# Fitting a minibinder to a phage tail assembly chaperone

The surface this binder covers is made of helices and neighbouring loops, with a mix of hydrophobic, polar and charged side chains. It belongs to a phage tail assembly chaperone, or possibly one domain of it, from an unclassified Exiguobacterium.

Target sequence: MAKKTKLELLLGMKPVGNRDIYPSQRFKDAGAAITIRPITDEEFKAAQNLATDTSGEMDETVASLALIEKALVEPTVDELREATGALTNDAALRNQFLLGERAKISSEILSLSGLDMSFNAAVDEAKK

The binder has 63 residues, forming two helices joined by a loop, and begins without a reliable placement on the target.

Starting sequence: MEEIKKRLEYLIKRLKELQEKLEVVPEESPDEIMYLKQAVGAIMKIKYVLDQIERVKEAEENS

Predicted starting complex, target first:
């Protein structure tokens, strides 16, 4: 068996794939998992810009909806909108997921994307 | 810059408090829902402030 270089080991790592979640007990009871994927830095920035006004005030509801819209894999938000007849992606999400379910989904998206609670980089930046 | 760094420190402390609360609240409780929303908001605000810090550093280097 050939020995792998450190680069080959790094490139063989897939630390993050899609994740199946149940946003609430009612989803668990129905056996209705949803699938999310990690988001990219560009997708995160787009969601942040959409949710943040020019004064820097963030609308957390808009932020959560924007994250979910980008990260839903099964169903996609487009599939959900078409299947339910909703006029907008926001309406599709609000009609199908309770507020608490959306909070859970968006927190899972951030966790899966590595935007976790590690503060080392932020603390180092604050010290400079 | 000093005000921006103080804002960052506050947000980091707040996020740590939210993490601690999330470990002890019942799943799907109203408190868990509230803390999850606040955590998502705090993470996004932290990234916004980090962007501000980067912009200020770039301006200082280009002046």
């Amino acid at each position: 068996m050939a020995k792998k270089t450190k680069l080959e080991l790094l490139l063989g790592m897939k630390p993050v794939g899609n994740r199946d979640i149940y946003p609430s007990q009612r989803f668990k009871d129905a056996g209705a998992a949803i699938t999310i994927r990690p988001i990219t830095d560009e997708e995160f920035k787009a969601a942040q810009n959409l949710a943040t006004d020019t004064s820097g005030e963030m609308d957390e509801t808009v932020a959560s909806l924007a994250l979910i819209e980008k990260a839903l894999v099964e169903p996609t938000v487009d599939e959900l909108r078409e299947a339910t007849g909703a006029l907008t992606n926001d309406a599709a999400l609000r009609n199908q997921f309770l507020l608490g379910e959306r909070a859970k989904i968006s927190s899972e998206i951030l966790s899966l994307s590595g935007l976790d609670m590690s503060f080392n980089a932020a603390v180092d930046e604050a010290k400079k | 810059m000093e005000e921006i760094k103080k804002r960052l420190e506050y947000l980091i402390k707040r996020l740590k408090e939210l993490q601690e609360k999330l470990e002890v609240v019942p799943e799907e409780s109203p408190d868990e829902i509230m803390y999850l929303k606040q955590a998502v908001g705090a993470i996004m605000k932290i990234k916004y402030v980090l962007d501000q810090i980067e912009r200020v550093k770039e301006a200082e280097e280009n002046s």

Every structure and outcome here is computed, and none is measured in a laboratory. Each mutant is built from the best design so far and compared with it.

## K16→Y

Binder K16 lies in helix 1, with no contacts yet assignable. Does tyrosine leave affinity intact?

Prediction: Yes, it is about the same. The binder still lacks a definite position, and the starting design stays.

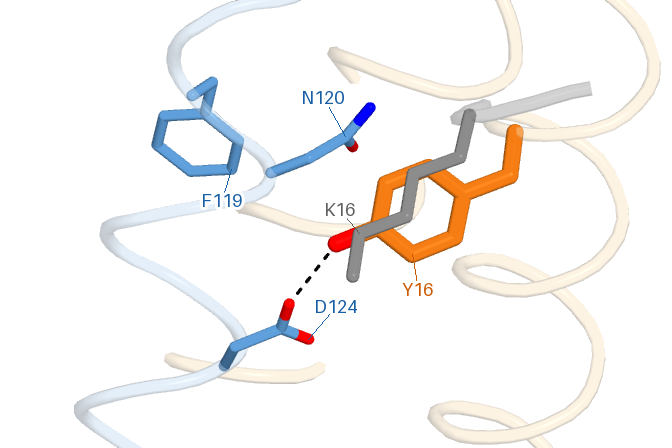
K16→Y, with the old side chain gray, the new one orange, and target F119, N120 and D124 blue. Throughout, dashed lines are the polar contacts of just the one model drawn; some don't hold up in repeat predictions, and the text doesn't count them.

## E9→D

Binder E9, also in helix 1, has no established partner. Would the shorter aspartate raise or lower binding?

Prediction: Neither, most likely. D9 forms a salt bridge with target K127, apparently too little to anchor the binder, and is not kept.

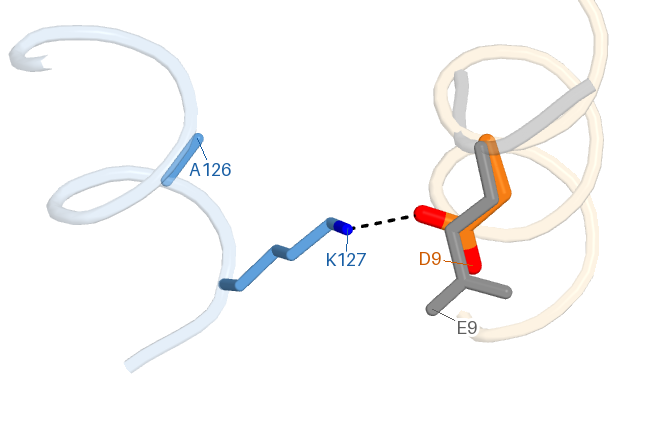
E9→D beside target A126 and K127.

## M44→F

Binder M44 sits in helix 2, its partners likewise uncertain. Does phenylalanine make this a weaker binder?

Prediction: No, a far stronger one. Binder F44 nestles among target F44, A47, Q48, M58, A63 and L67, with a backbone hydrogen bond to Q48. A rigid ring plausibly fills this largely hydrophobic pocket better than flexible methionine. The substitution is carried forward.

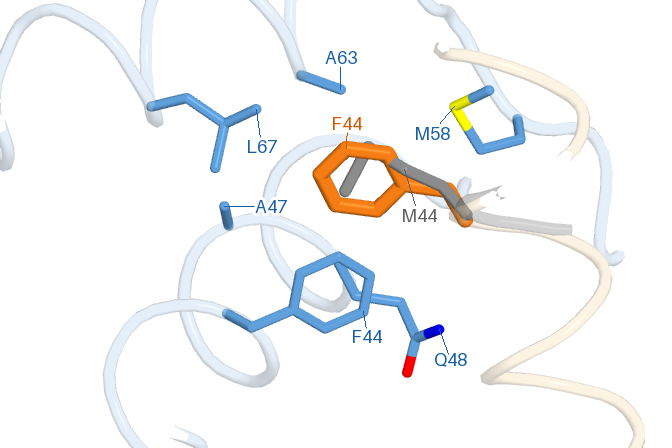
M44→F among target F44, A47, Q48, M58, A63 and L67.

## E27→K

In the binder's loop, E27 forms a salt bridge with target K28. Is reversing its charge likely to strengthen binding?

Prediction: No, it is probably neutral. K27 finds no lasting partner, while binder L15 gains contact with target F119. The bridge seems dispensable, as exposed ion pairs often are. E27 stays.

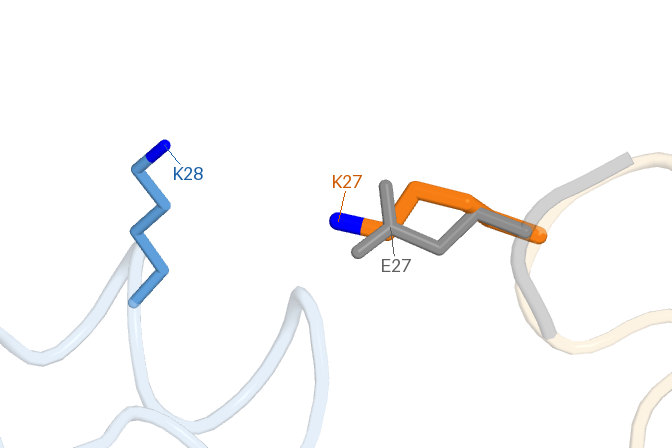
E27→K with target K28.

## E28→A + F44→L + Y48→F

Binder loop residue E28 touches target S24 and Q25, hydrogen bonding to the latter's backbone. In helix 2, F44 fills the pocket and Y48 rests on target Q48. Does affinity survive all three substitutions?

Prediction: No, it drops sharply, and the binder loses its reliable placement. A smaller leucine may underfill the pocket, but the three effects cannot be separated. None is kept.

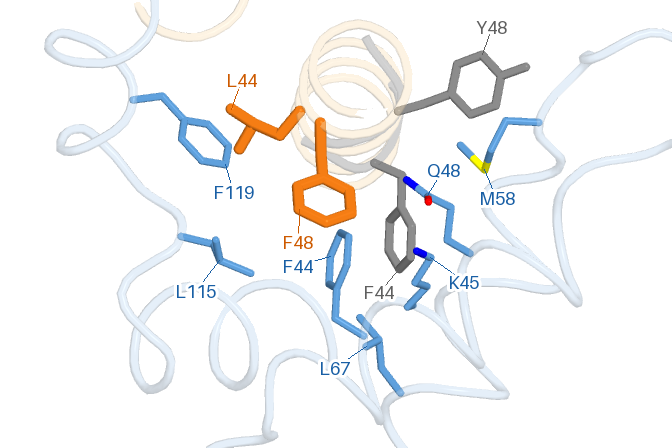
F44→L and Y48→F laid onto the earlier design's pose, with target F44, Q48, M58 and L67.

## K47→W

Binder K47, in helix 2, lies against target F44. Would tryptophan raise or lower binding?

Prediction: Raise it, most likely. W47 touches target F44, L115 and F119 and hydrogen bonds to the L115 backbone. Its broad ring probably covers this hydrophobic patch better than lysine can. Binder L15 gains target F119 as binder I43 loses it, and binder Q19 trades contact with target M117 for a hydrogen bond to the target's D116 backbone. W47 is carried forward.

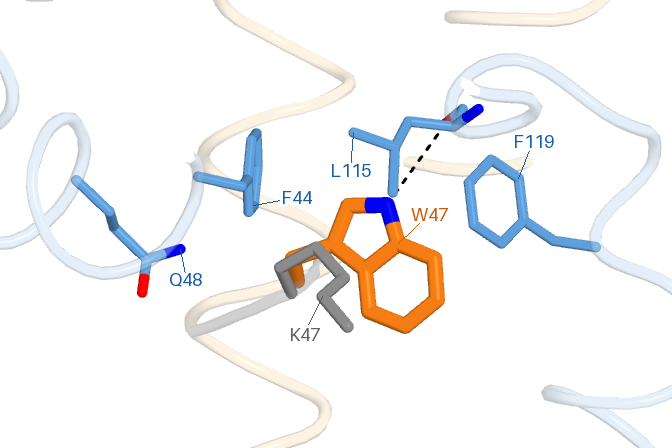
K47→W with target F44, Q48, L115 and F119.

## K5→L + R14→Y + I33→V

In binder helix 1, K5 touches target A126 and hydrogen bonds to its backbone, while R14 has no regular partner. In helix 2, I33 meets target G100. Do these substitutions weaken the binder?

Prediction: No, they strengthen it, and all three are kept. L5 rests on target A126 and K127, Y14 remains free of the target, and V33 still meets G100.

Binder L8 replaces I12 against target V123, binder I53 reaches target A126, and binder K57 exchanges a salt bridge with target E125 for a hydrogen bond to the A126 backbone. A better fit around the target's C-terminal end may explain the gain, though no single substitution can be credited.

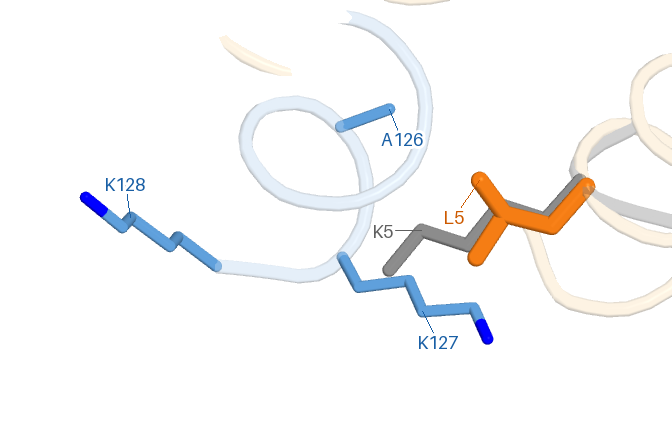
K5→L beside target A126, K127 and K128.

## F44→M

Binder F44 occupies the pocket that includes target F44, M58 and L67. Is restoring methionine likely to strengthen binding?

Prediction: No, it probably weakens it greatly. Methionine touches the same residues, so the ring's shape and rigidity likely make the difference. Among other shifts, binder K37 loses its salt bridge to target E60. Phenylalanine stays.

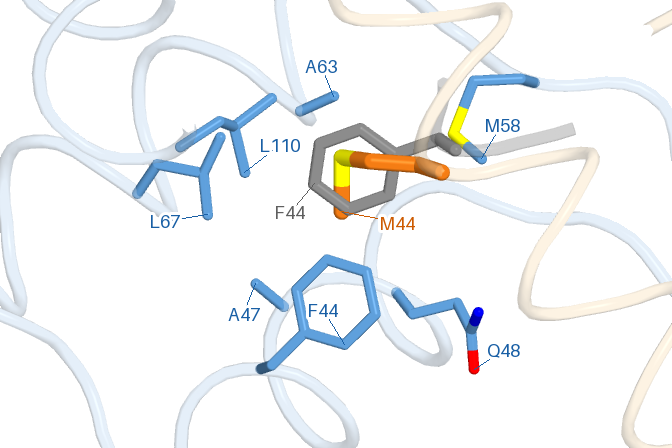
F44→M among target F44, A47, Q48, M58, A63, L67 and L110.

## L50→I

Binder L50, in helix 2, contacts target F119 and A122. Does isoleucine leave affinity intact?

Prediction: Yes. I50 keeps both partners, suggesting that either hydrophobic shape fits, although binder L15 and K57 each give up an interaction. L50 stays.

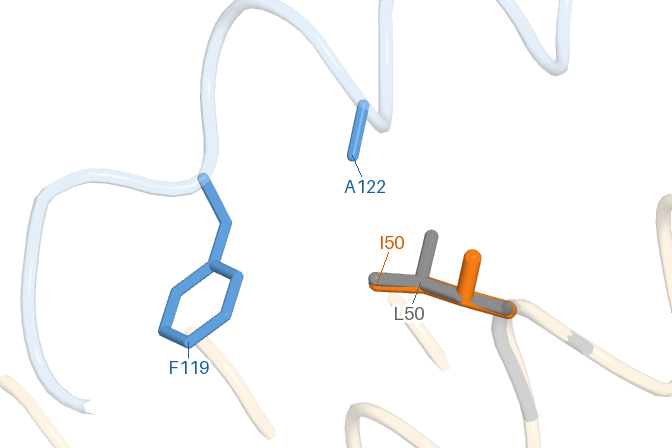
L50→I with target F119 and A122.

## E9→D + K16→Y + R55→A

Binder E9 now forms a salt bridge with target K127, while K16 and helix 2's R55 have no persistent target contacts. Would these substitutions together raise or lower binding?

Prediction: Lower it, most likely by a lot. No dependable placement remains, so the contacts cannot show which substitution is responsible. All are discarded.

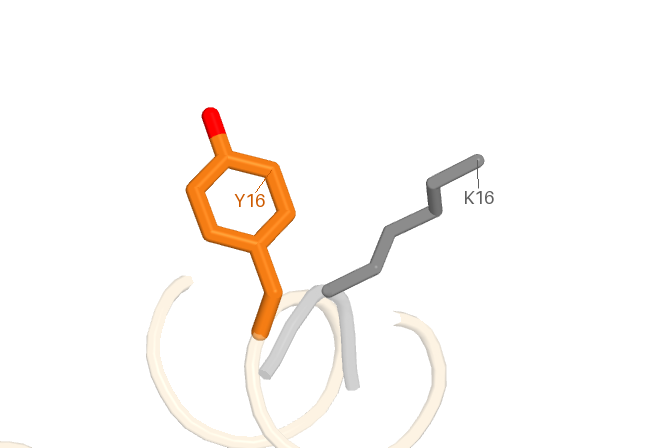
K16→Y, with the mutant laid onto the earlier design's pose and no target residue near enough to draw.

## E9→I + L36→M + K57→R

Binder E9 pairs with target K127. In helix 2, L36 touches target A103 and K104, and K57 hydrogen bonds to the backbone of target E125, A126 and K128. Does this combination make a weaker binder?

Prediction: Yes, far weaker. M36 adds target S107, but I9 loses the salt bridge and R57 only grazes target E125. Binder L5, L8 and I12 also lose contacts. The hold on the target's C-terminal end seems to loosen, though the blame cannot be divided. None is kept.

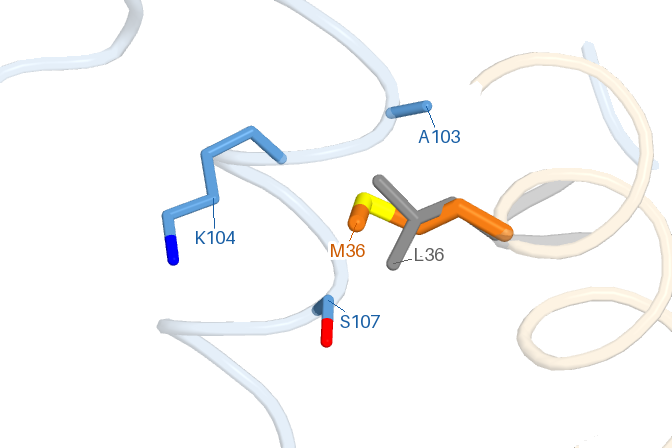
L36→M with target A103, K104 and S107.

## P30→E

Binder P30, early in helix 2, makes no sustained contact with the target. Is glutamate likely to strengthen binding?

Prediction: No, it is probably neutral. E30 finds no partner either, which may be why little changes. P30 stays.

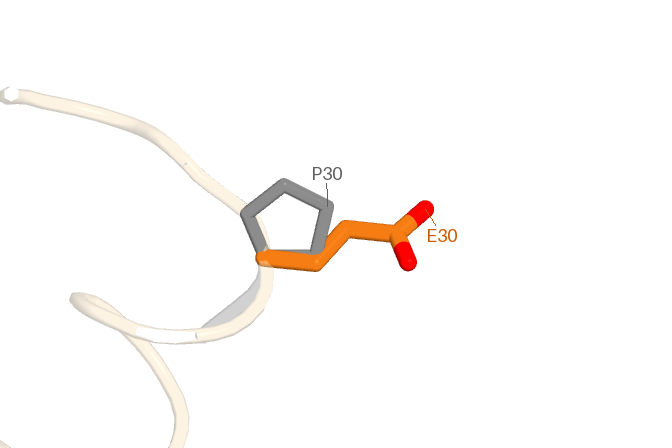
P30→E, with no target residue close enough to show.

## Y48→K

Binder Y48 leans on target Q48. Does lysine preserve affinity?

Prediction: Yes, it is essentially intact. K48 only brushes target Q48 and T52, suggesting that a ring contributes little here. Y48 stays.

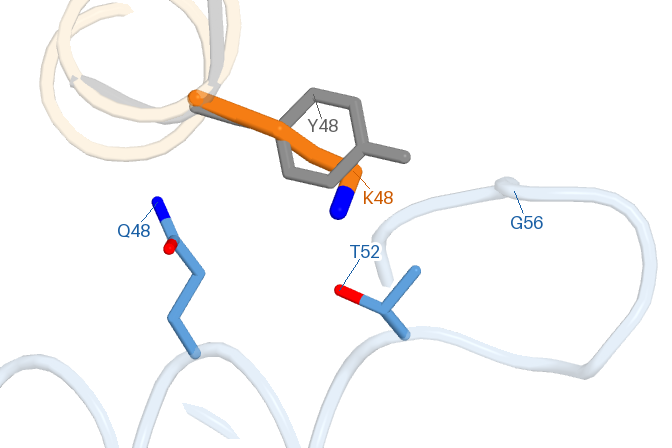
Y48→K near target Q48, T52 and G56.

## F44→M + W47→Y + L50→I

Binder F44 fills the pocket, W47 covers target F44, L115 and F119, and L50 meets target F119 and A122. Would replacing all three raise or lower binding?

Prediction: Lower it steeply, most likely. M44 and Y47 keep their neighbours, but the hydrogen bond to target L115 disappears and I50 scarcely reaches target A122. Salt bridges to target K28 and E60 also go. F44→M alone causes a large predicted loss and could suffice here, leaving the effect of W47→Y unresolved. The mutant is discarded.

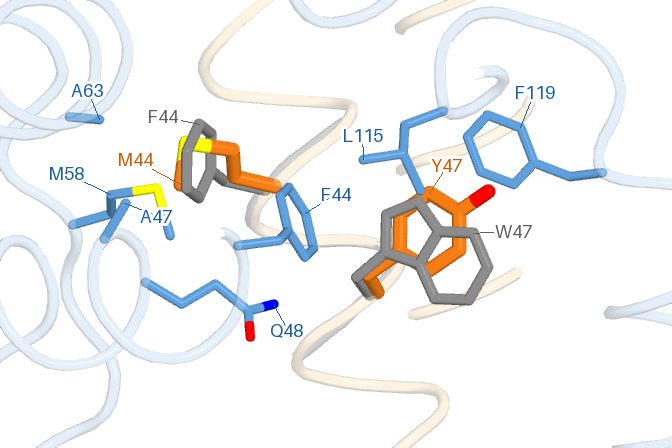
F44→M and W47→Y with target F44, Q48, M58, L115 and F119.

## K16→Y

In the best design so far, binder K16 has no consistent target partner. Does tyrosine alone make this a weaker binder?

Prediction: Yes, much weaker, with no reliable placement, so K16 stays. The contacts do not explain why. This substitution could account for the loss with E9→D + K16→Y + R55→A, and it probably looks neutral in the starting design because there is no settled interface to disrupt.

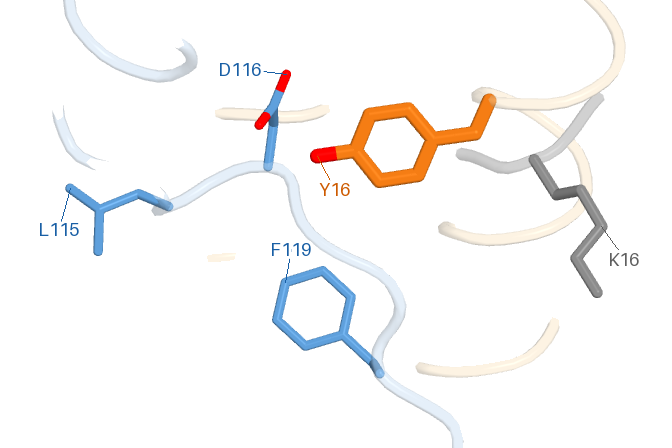
K16→Y laid onto the earlier design's pose, with target L115, D116 and F119.

## K37→H

Binder K37, in helix 2, lies against target L99 and forms a salt bridge with target E60. Is histidine likely to strengthen binding?

Prediction: No, it probably weakens it. H37 touches target E60 and T61 without a salt bridge. Binder K45 pairs with E60 instead, apparently without making up the loss. Histidine, shorter and mostly uncharged, likely suits this acidic spot less well. K37 stays.

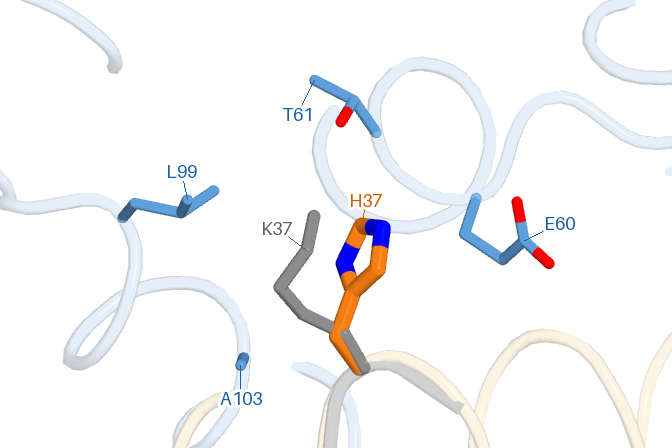
K37→H with target E60, T61, L99 and A103.

## What this target wants

The best design overall carries K5→L + R14→Y + I33→V + M44→F + K47→W. It has a confidently modelled interface and is predicted to bind far better than the start.

Final sequence: MEEILKRLEYLIKYLKELQEKLEVVPEESPDEVMYLKQAVGAIFKIWYVLDQIERVKEAEENS

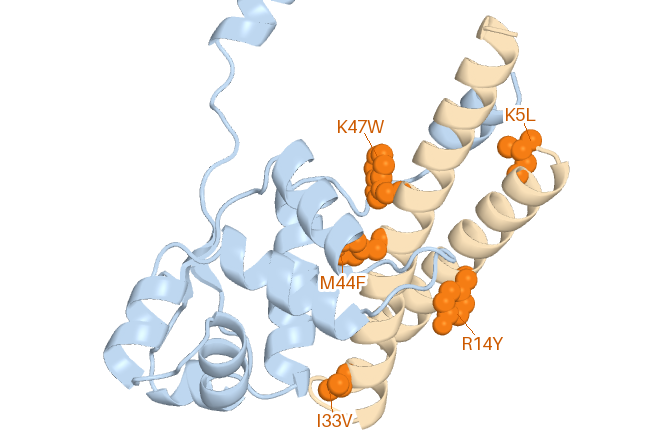
The final complex, with the target pale blue, the binder pale orange and side chains that differ from the start as orange spheres.

The predictions favor two aromatic anchors on binder helix 2: phenylalanine at 44, in the pocket around target F44, M58 and L67, and tryptophan at 47, across target F44, L115 and F119. They also favor lysine at binder position 37, opposite target E60, and accept leucine or isoleucine at 50. At the target's C-terminal end, the favored design combines hydrophobic binder L5, L8 and I53 with charged E9 and K57, although their individual contributions are unresolved.

Binder positions 27, 30 and 48 tolerate the single substitutions tried. The predictions argue against methionine at 44, even with its contacts preserved, against histidine at 37, and against tyrosine at 16, even though the lysine there has no steady partner on the target.